# Editing an antibody Fv against a bacterial DUF5615 domain-containing protein

Target sequence: MKVYLDEDLSPVLAGLLRNHGIDATTAQDVGNVQLEDRAQLAYAAREGRAIVTANVIDFIALAHGAIATNTEHAGIVLVPSSFRGDEFHAIADAIFQALKPYRGGLHGLVLYLRRE

Starting Fv: VH: EVQLQESGPSLVKPSQTLSLTCSVTGDSFKSDLWSWIRKFPGNKLEYMGYIDNNGKTGYHPSLKSRISITRDTSKNQYYLQLNSVTTEDTATYYCASDFNFVWGAGTTVTVSS VL: DIVLTQSPATLSVTPGDSVSLSCRASQSISKYLHWYQQKSHESPRLLIKYADELESGIPSRFSGSGSGTDFTLSINSVETEDFGMYFCQQSLRSLLTFGGGTKLEIK

The predicted pose of the binder on its target:
């Protein structure tokens, strides 16, 4: 399982996800902190990584646009505002549980995180 | 494994700024909360604040007006500055890597005339 | 802020006794509680992480249990090197907070 955390998420989450055996990278790790949301999604797609983001509205719109243009992505994991940004373990656990059924990757799915 | 070590003065006068350095060695590129924690002479621990790998900080509410945590990634160091100290700031100061569960050795700072 | 209340404040025991130390959280913290031992002039030493995971190199006489709001550190047959301070710490949310500590001392 491979993920890419956009710049709005704490890089601490990448470390916690790695403890769950998830291959996690961040926008900070690869120098992408200034990229717009569309470029973030495109980068994650090229790397075969599901993007994890708290920017729910913009990434839903990008997912719809990808369908309309027949453009593939490797999945989107949405972190809803019901999670506080400093609930690092709760967010990491929710990501792990959401990805658990998809060992082969998300293949363009959009998942909305739920609390455990 | 990550190792942390504190350095700085052991004696600071009231009203001055306490400045400490944490040097990080080993696996210094792991993402974590890089924190400062102090132990008062009564064995009470206080989490003072942190800096993350994005440079975002969080501070204890009672310290917000006088604390600053900064970092220099090129030196693998992060810093504590505590302004306007009083004798109540006398403590042993630790730096720590929160989710790696690693602590420095600690440095005792006395605030006295 | 998440408040951790440790009890008792002091526990006086004879080597060989078995003891339990309590940590109670002001709100649920799931399993995101850690136990440290601190002896005089030393840095805190991690004993238990995530409520019940014994840290590598820690003697098996130490164990942790609990979830949610009520957590326990157990020491089966206290040894002379076990005397000192014990702290719990929560890591559900920043700022990470500590309990007030329990002093384990020789009777």

Residues are numbered sequentially along each chain. The structures and binding effects described here, however plausible, are predictions rather than measurements.

The target site joined a mostly helical stretch from S10 to N19, with Q28 and D29 nearby, to a loop and helix spanning R84 to D93. Initially, heavy-chain L33 and F99 reached both stretches, while the light chain faced the second. Each variant was compared with the template, meaning the best design so far.

## 1. Heavy-chain F99H

Binding-wise, the heavy-chain F99H variant was predicted to be severely impaired. F99 had rested against target V12, L16, F88 and H89, whereas the variant could not be placed reliably. Polar histidine probably suited this largely hydrophobic patch poorly.

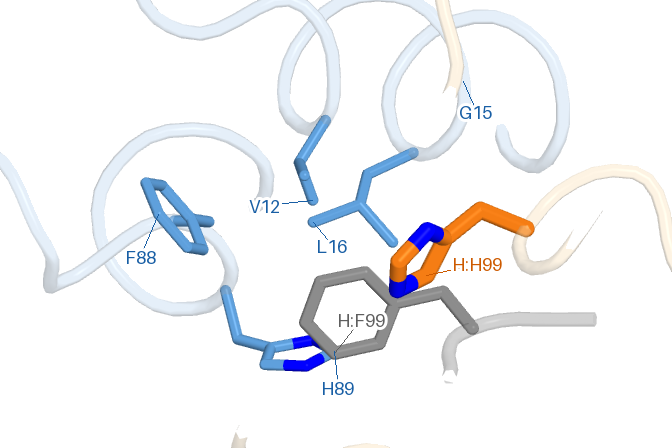
Heavy-chain F99H near target V12, L16, F88 and H89, with the old side chain gray, the new one orange and target residues blue. These views use one predicted model apiece and draw its polar contacts as dashes; the discussion ignores those that don't recur across predictions.

## 2. Heavy-chain F99L + light-chain R93I

For heavy-chain F99L + light-chain R93I, the computed effect on binding was strongly unfavorable. No dependable binding geometry emerged. Leucine stayed hydrophobic but lacked the ring, while isoleucine replaced an arginine lying against target R84, D86 and E87. Either edit could have been responsible.

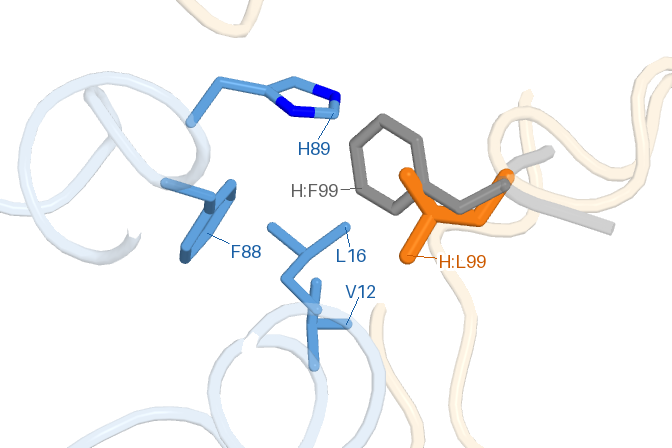
Heavy-chain F99L beside target V12, L16, F88 and H89.

## 3. Light-chain L92I + S94L

With light-chain L92I + S94L, the expected result was a large loss of binding. L92 had only grazed target D86, E87, F88 and A90, and S94 had brushed D86. The variant's placement was uncertain, and such faint original contacts did not explain the loss.

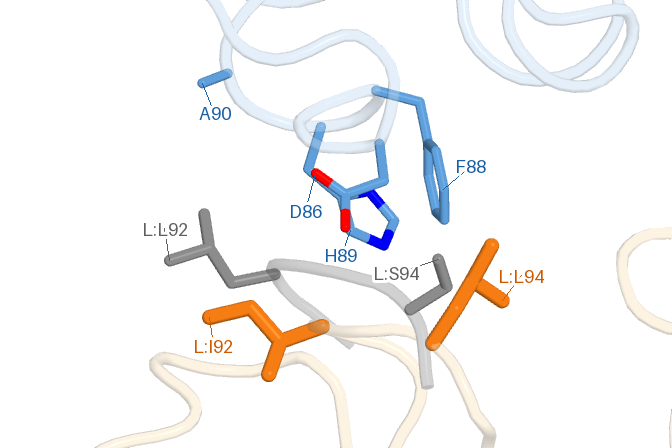
Light-chain L92I + S94L near target D86, F88, H89 and A90.

## 4. Light-chain Y32P + S91D

With light-chain Y32P + S91D included, the binder was predicted to underperform the template badly. Y32 had lain against target H89 and hydrogen-bonded to its backbone and to D93, while S91 had skimmed H89. The new complex could not be modelled reliably, but proline lacks both the aromatic ring and the hydroxyl that tyrosine offered.

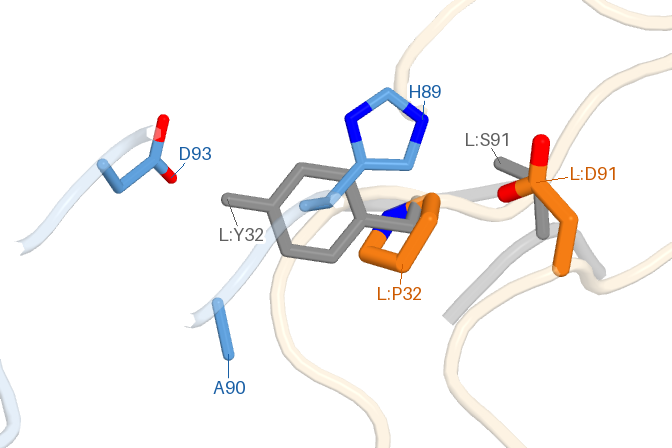
Light-chain Y32P + S91D, overlaid on the template's pose, with target H89, A90 and D93.

## 5. Light-chain Y32K + L92R

The light-chain Y32K + L92R variant's predicted affinity sank far below the template's. Positive charges might seem suited to target D86, E87 and D93, yet no convincing arrangement appeared. Losing the tyrosine's contacts with target H89 and D93 was a plausible cause, although neither edit was isolated.

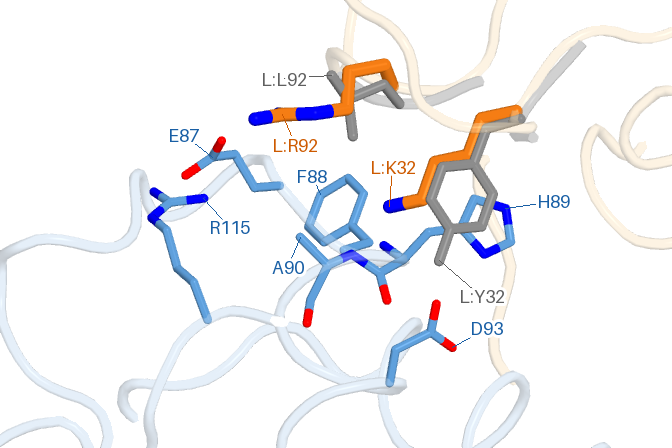
Light-chain Y32K + L92R, overlaid on the template's pose, with target E87, H89, A90 and D93.

## 6. Light-chain R93F

Light-chain R93F came out far behind the template in the prediction. It removed a positive charge close to target R84, but left the Fv without a well-defined position. Arginine's fit against acidic target D86 and E87 may have outweighed that repulsion.

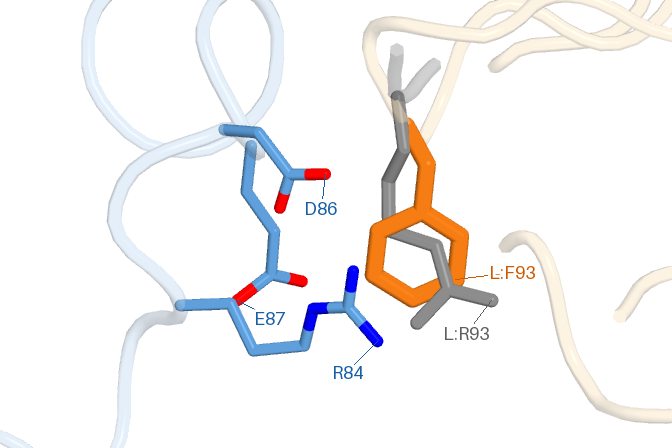
Light-chain R93F beside target R84, D86 and E87.

## 7. Heavy-chain D52E + F99V

In modelled binding, the heavy-chain D52E + F99V variant was greatly improved. D52 had scarcely reached target S10 and P11, whereas the longer glutamate hydrogen-bonded to S10 and leaned on V12. V99 kept contact with target L16 but exchanged V12, F88 and H89 for G15 and a backbone hydrogen bond to N19.

Elsewhere, heavy-chain S31 gained a hydrogen bond to target R18, light-chain S91 settled against target H89, and light-chain S94 bonded backbone to backbone with target D86. The pair seemed to seat the Fv better, though neither edit could be credited alone. This variant became the template.

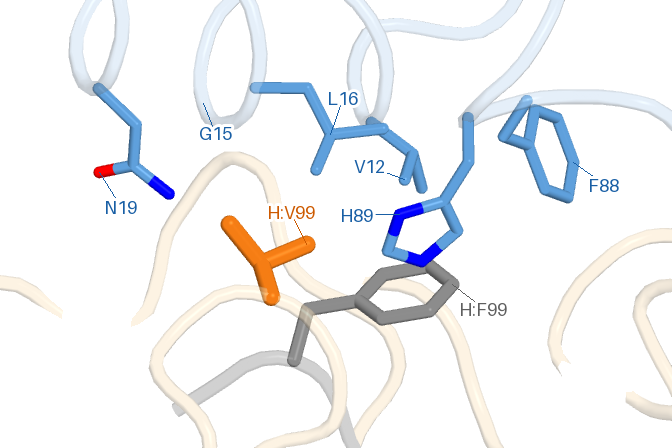
Heavy-chain F99V with target V12, G15, L16, N19, F88 and H89.

## 8. Heavy-chain S31E + light-chain S94N

For heavy-chain S31E + light-chain S94N, the predicted effect on binding was unfavorable. S31 had hydrogen-bonded to target R18 and the P11 backbone, while glutamate merely rested on P11, forming no salt bridge. N94 retained the backbone bond to target D86, so the heavy-chain edit looked the likelier cause.

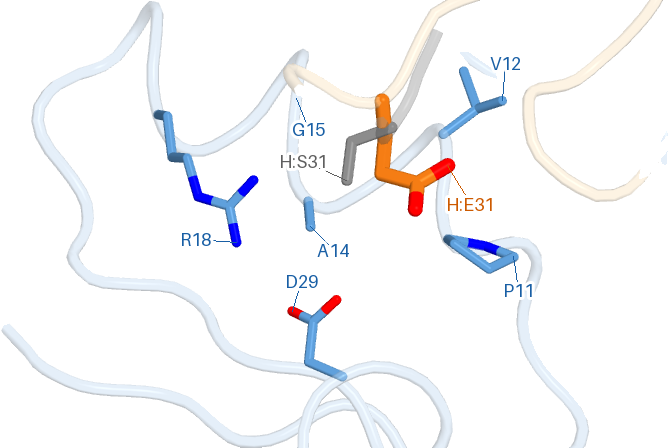
Heavy-chain S31E near target P11, R18 and D29.

## 9. Light-chain S91Q + L92H

Taking on light-chain S91Q + L92H brought a computed loss of binding. Yet Q91 added a hydrogen bond to its contact with target H89, H92 turned a glancing contact with target E87 into packing and a hydrogen bond, and light-chain R93 gained a salt bridge to target D86. These gains did not explain the result.

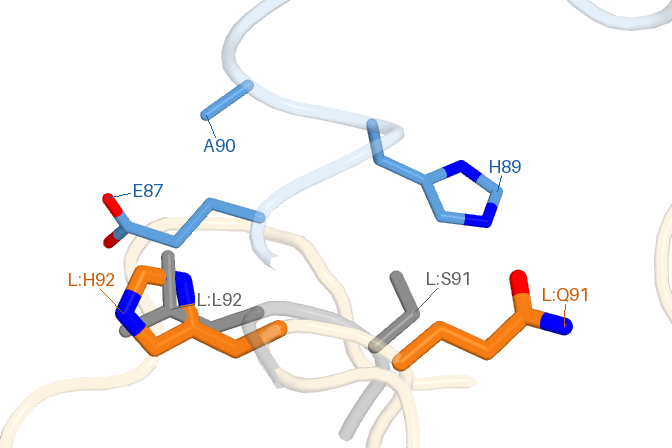
Light-chain S91Q + L92H beside target E87, H89 and A90.

## 10. Heavy-chain S31D + V99F

Carrying heavy-chain S31D + V99F, the binder was expected to fall far short of the template. D31 traded serine's hydrogen bonds for contact with target P11 and a salt bridge to R18, but approached negatively charged D29. F99 recovered its original contacts while giving up target G15 and the bond to N19.

Light-chain Y32 and S91 gained hydrogen bonds to target H89, although S91 lost its packing there. Restoring the bulky ring may have disturbed the Fv's seating.

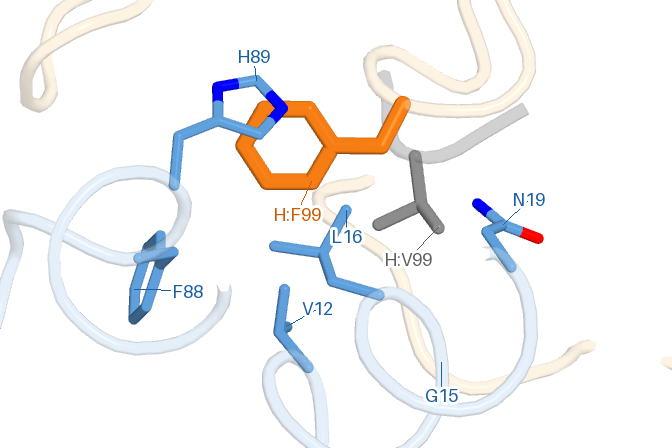
Heavy-chain V99F with target V12, G15, L16, N19, F88 and H89.

## 11. Heavy-chain L33F + light-chain S91D

With heavy-chain L33F + light-chain S91D, modelled affinity dropped far below the template's. L33 had nestled against target V12 and F88, and S91 against H89, but the replacements' contacts could not be established. Crowding by phenylalanine or burial of aspartate's charge might have been responsible.

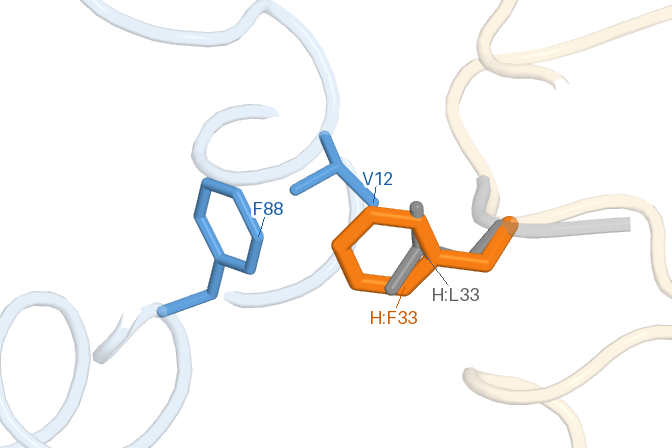
Heavy-chain L33F beside target V12 and F88.

## 12. Heavy-chain S31D + light-chain S94G

Heavy-chain S31D + light-chain S94G was predicted to come out ahead of the template. D31 again replaced serine's hydrogen bonds with contact at target P11 and a salt bridge to R18, close to D29. G94 kept a hydrogen bond from its backbone to target D86. Heavy-chain K30 formed a salt bridge with target D29 while nearing like-charged R18, and heavy-chain D98 hydrogen-bonded to target H89.

Both edits entered the template. Since variant 10 also carried S31D, V99F was probably the liability there, although S94G's contribution here remained unknown.

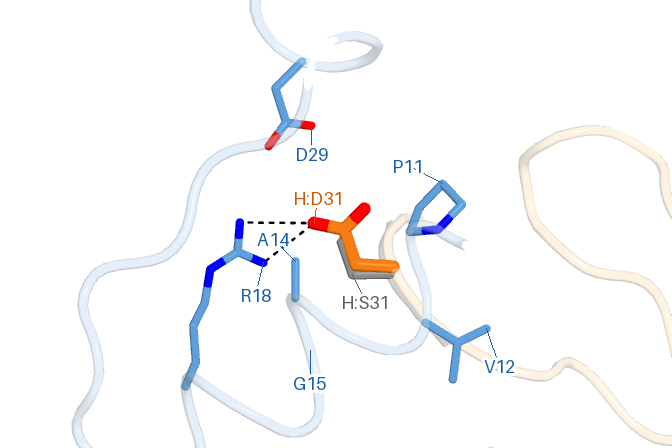
Heavy-chain S31D near target P11, A14, R18 and D29.

## 13. Heavy-chain D98Y + light-chain Y32H

In predicted binding, the heavy-chain D98Y + light-chain Y32H variant was heavily impaired. Y98 lay against target F88 and H89 but lacked aspartate's hydrogen bond to H89. H32 still touched target H89, losing A90 and the bond to D93.

Salt bridges also vanished from heavy-chain K30 to target D29, and from light-chain K31 and R93 to target D93 and E87, respectively. Added aromatic packing apparently could not replace these polar links.

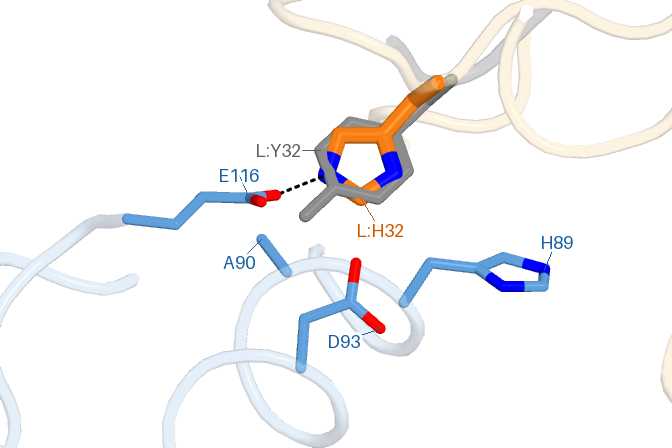
Light-chain Y32H near target H89, A90 and D93.

## 14. Light-chain L96Y

For light-chain L96Y, the computed effect on binding was favorable. Leucine had made no persistent target contact, whereas the larger tyrosine just reached target F88 and H89. Heavy-chain N54 gained contact with target P11, and light-chain G94 bonded backbone to backbone with target D86.

Meanwhile, heavy-chain K30 lost its salt bridge to target D29, and light-chain R93 lost its bridge to target E87 and its contact with D86. Tyrosine may have helped indirectly by adjusting the fit. The edit joined the template.

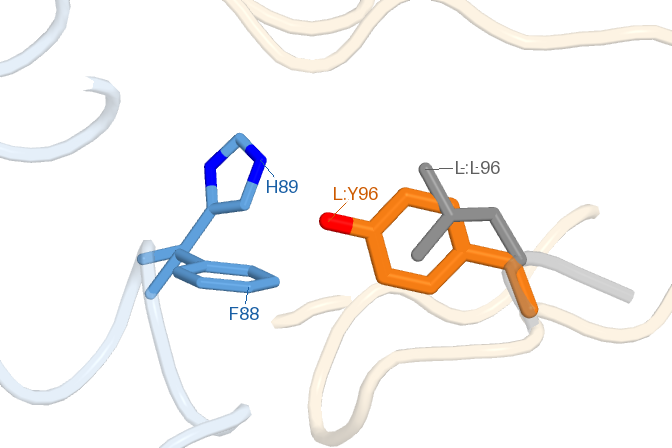
Light-chain L96Y beside target F88 and H89.

## 15. Light-chain R93W + G94N

The light-chain R93W + G94N variant's expected affinity fell far below the template's. R93 had rested against target R84 and E87, and G94 had bonded to D86, but neither replacement held a lasting contact. The Fv shifted, separating heavy-chain D31 from target A14 and heavy-chain L33 from target V12. As in variant 6, losing arginine may have loosened the hold on this loop, though G94N could have contributed.

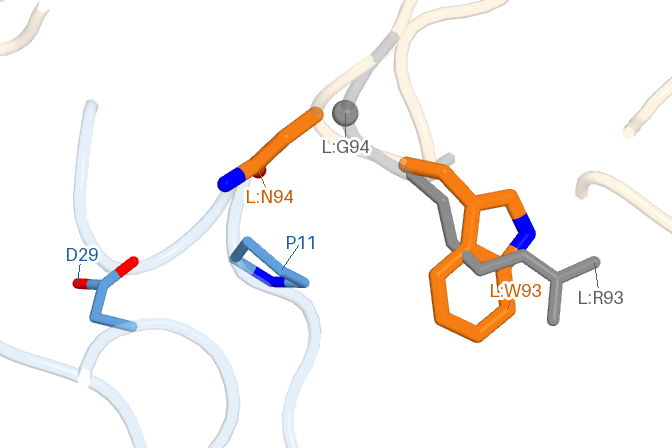
Light-chain R93W + G94N, with the old binder overlaid on the new pose and target P11 and D29 drawn.

## The resulting design

Variant 14 was best overall, with predicted binding far better than the starting Fv's. It carried heavy-chain S31D + D52E + F99V and light-chain S94G + L96Y.

Final Fv: VH: EVQLQESGPSLVKPSQTLSLTCSVTGDSFKDDLWSWIRKFPGNKLEYMGYIENNGKTGYHPSLKSRISITRDTSKNQYYLQLNSVTTEDTATYYCASDVNFVWGAGTTVTVSS VL: DIVLTQSPATLSVTPGDSVSLSCRASQSISKYLHWYQQKSHESPRLLIKYADELESGIPSRFSGSGSGTDFTLSINSVETEDFGMYFCQQSLRGLYTFGGGTKLEIK

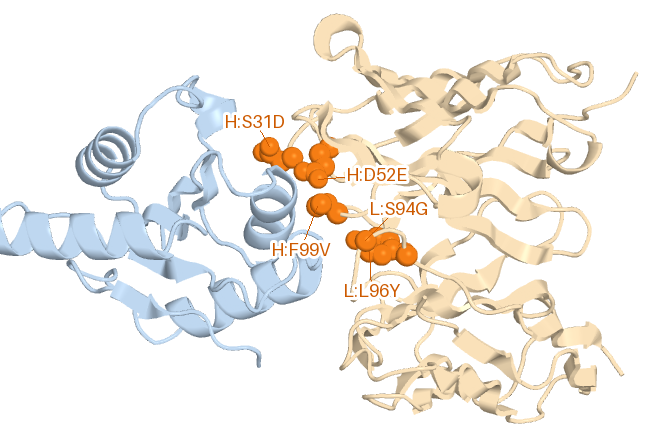
The final complex, with the target pale blue, the binder pale orange and side chains that differ from the start as orange spheres.

## What this target wants

On the heavy chain, the predictions favored a short acidic residue at 31 facing target R18, and glutamate at 52 reaching target S10 together with compact valine at 99 beside target G15, L16 and N19. These preferences came from paired edits. Aliphatic L33 covered target V12 and F88, while D98 supplied a hydrogen bond to target H89.

On the light chain, they favored tyrosine at 32 for target H89 and D93, small neutral serine at 91, leucine at 92, arginine at 93 and glycine at 94 beside the acidic loop. Unedited K31 and Y50 also engaged target D93 and H89, respectively. Tyrosine at 96 was the only gain traced to a single edit.

The predictions argued against histidine at heavy-chain 99 and hydrophobic replacements for light-chain R93. They also disfavored combinations that removed light-chain Y32, enlarged light-chain 91 or 94, or introduced aromatic bulk at heavy-chain 33, 98 or 99. Extra hydrogen bonds and salt bridges did not by themselves ensure better predicted binding.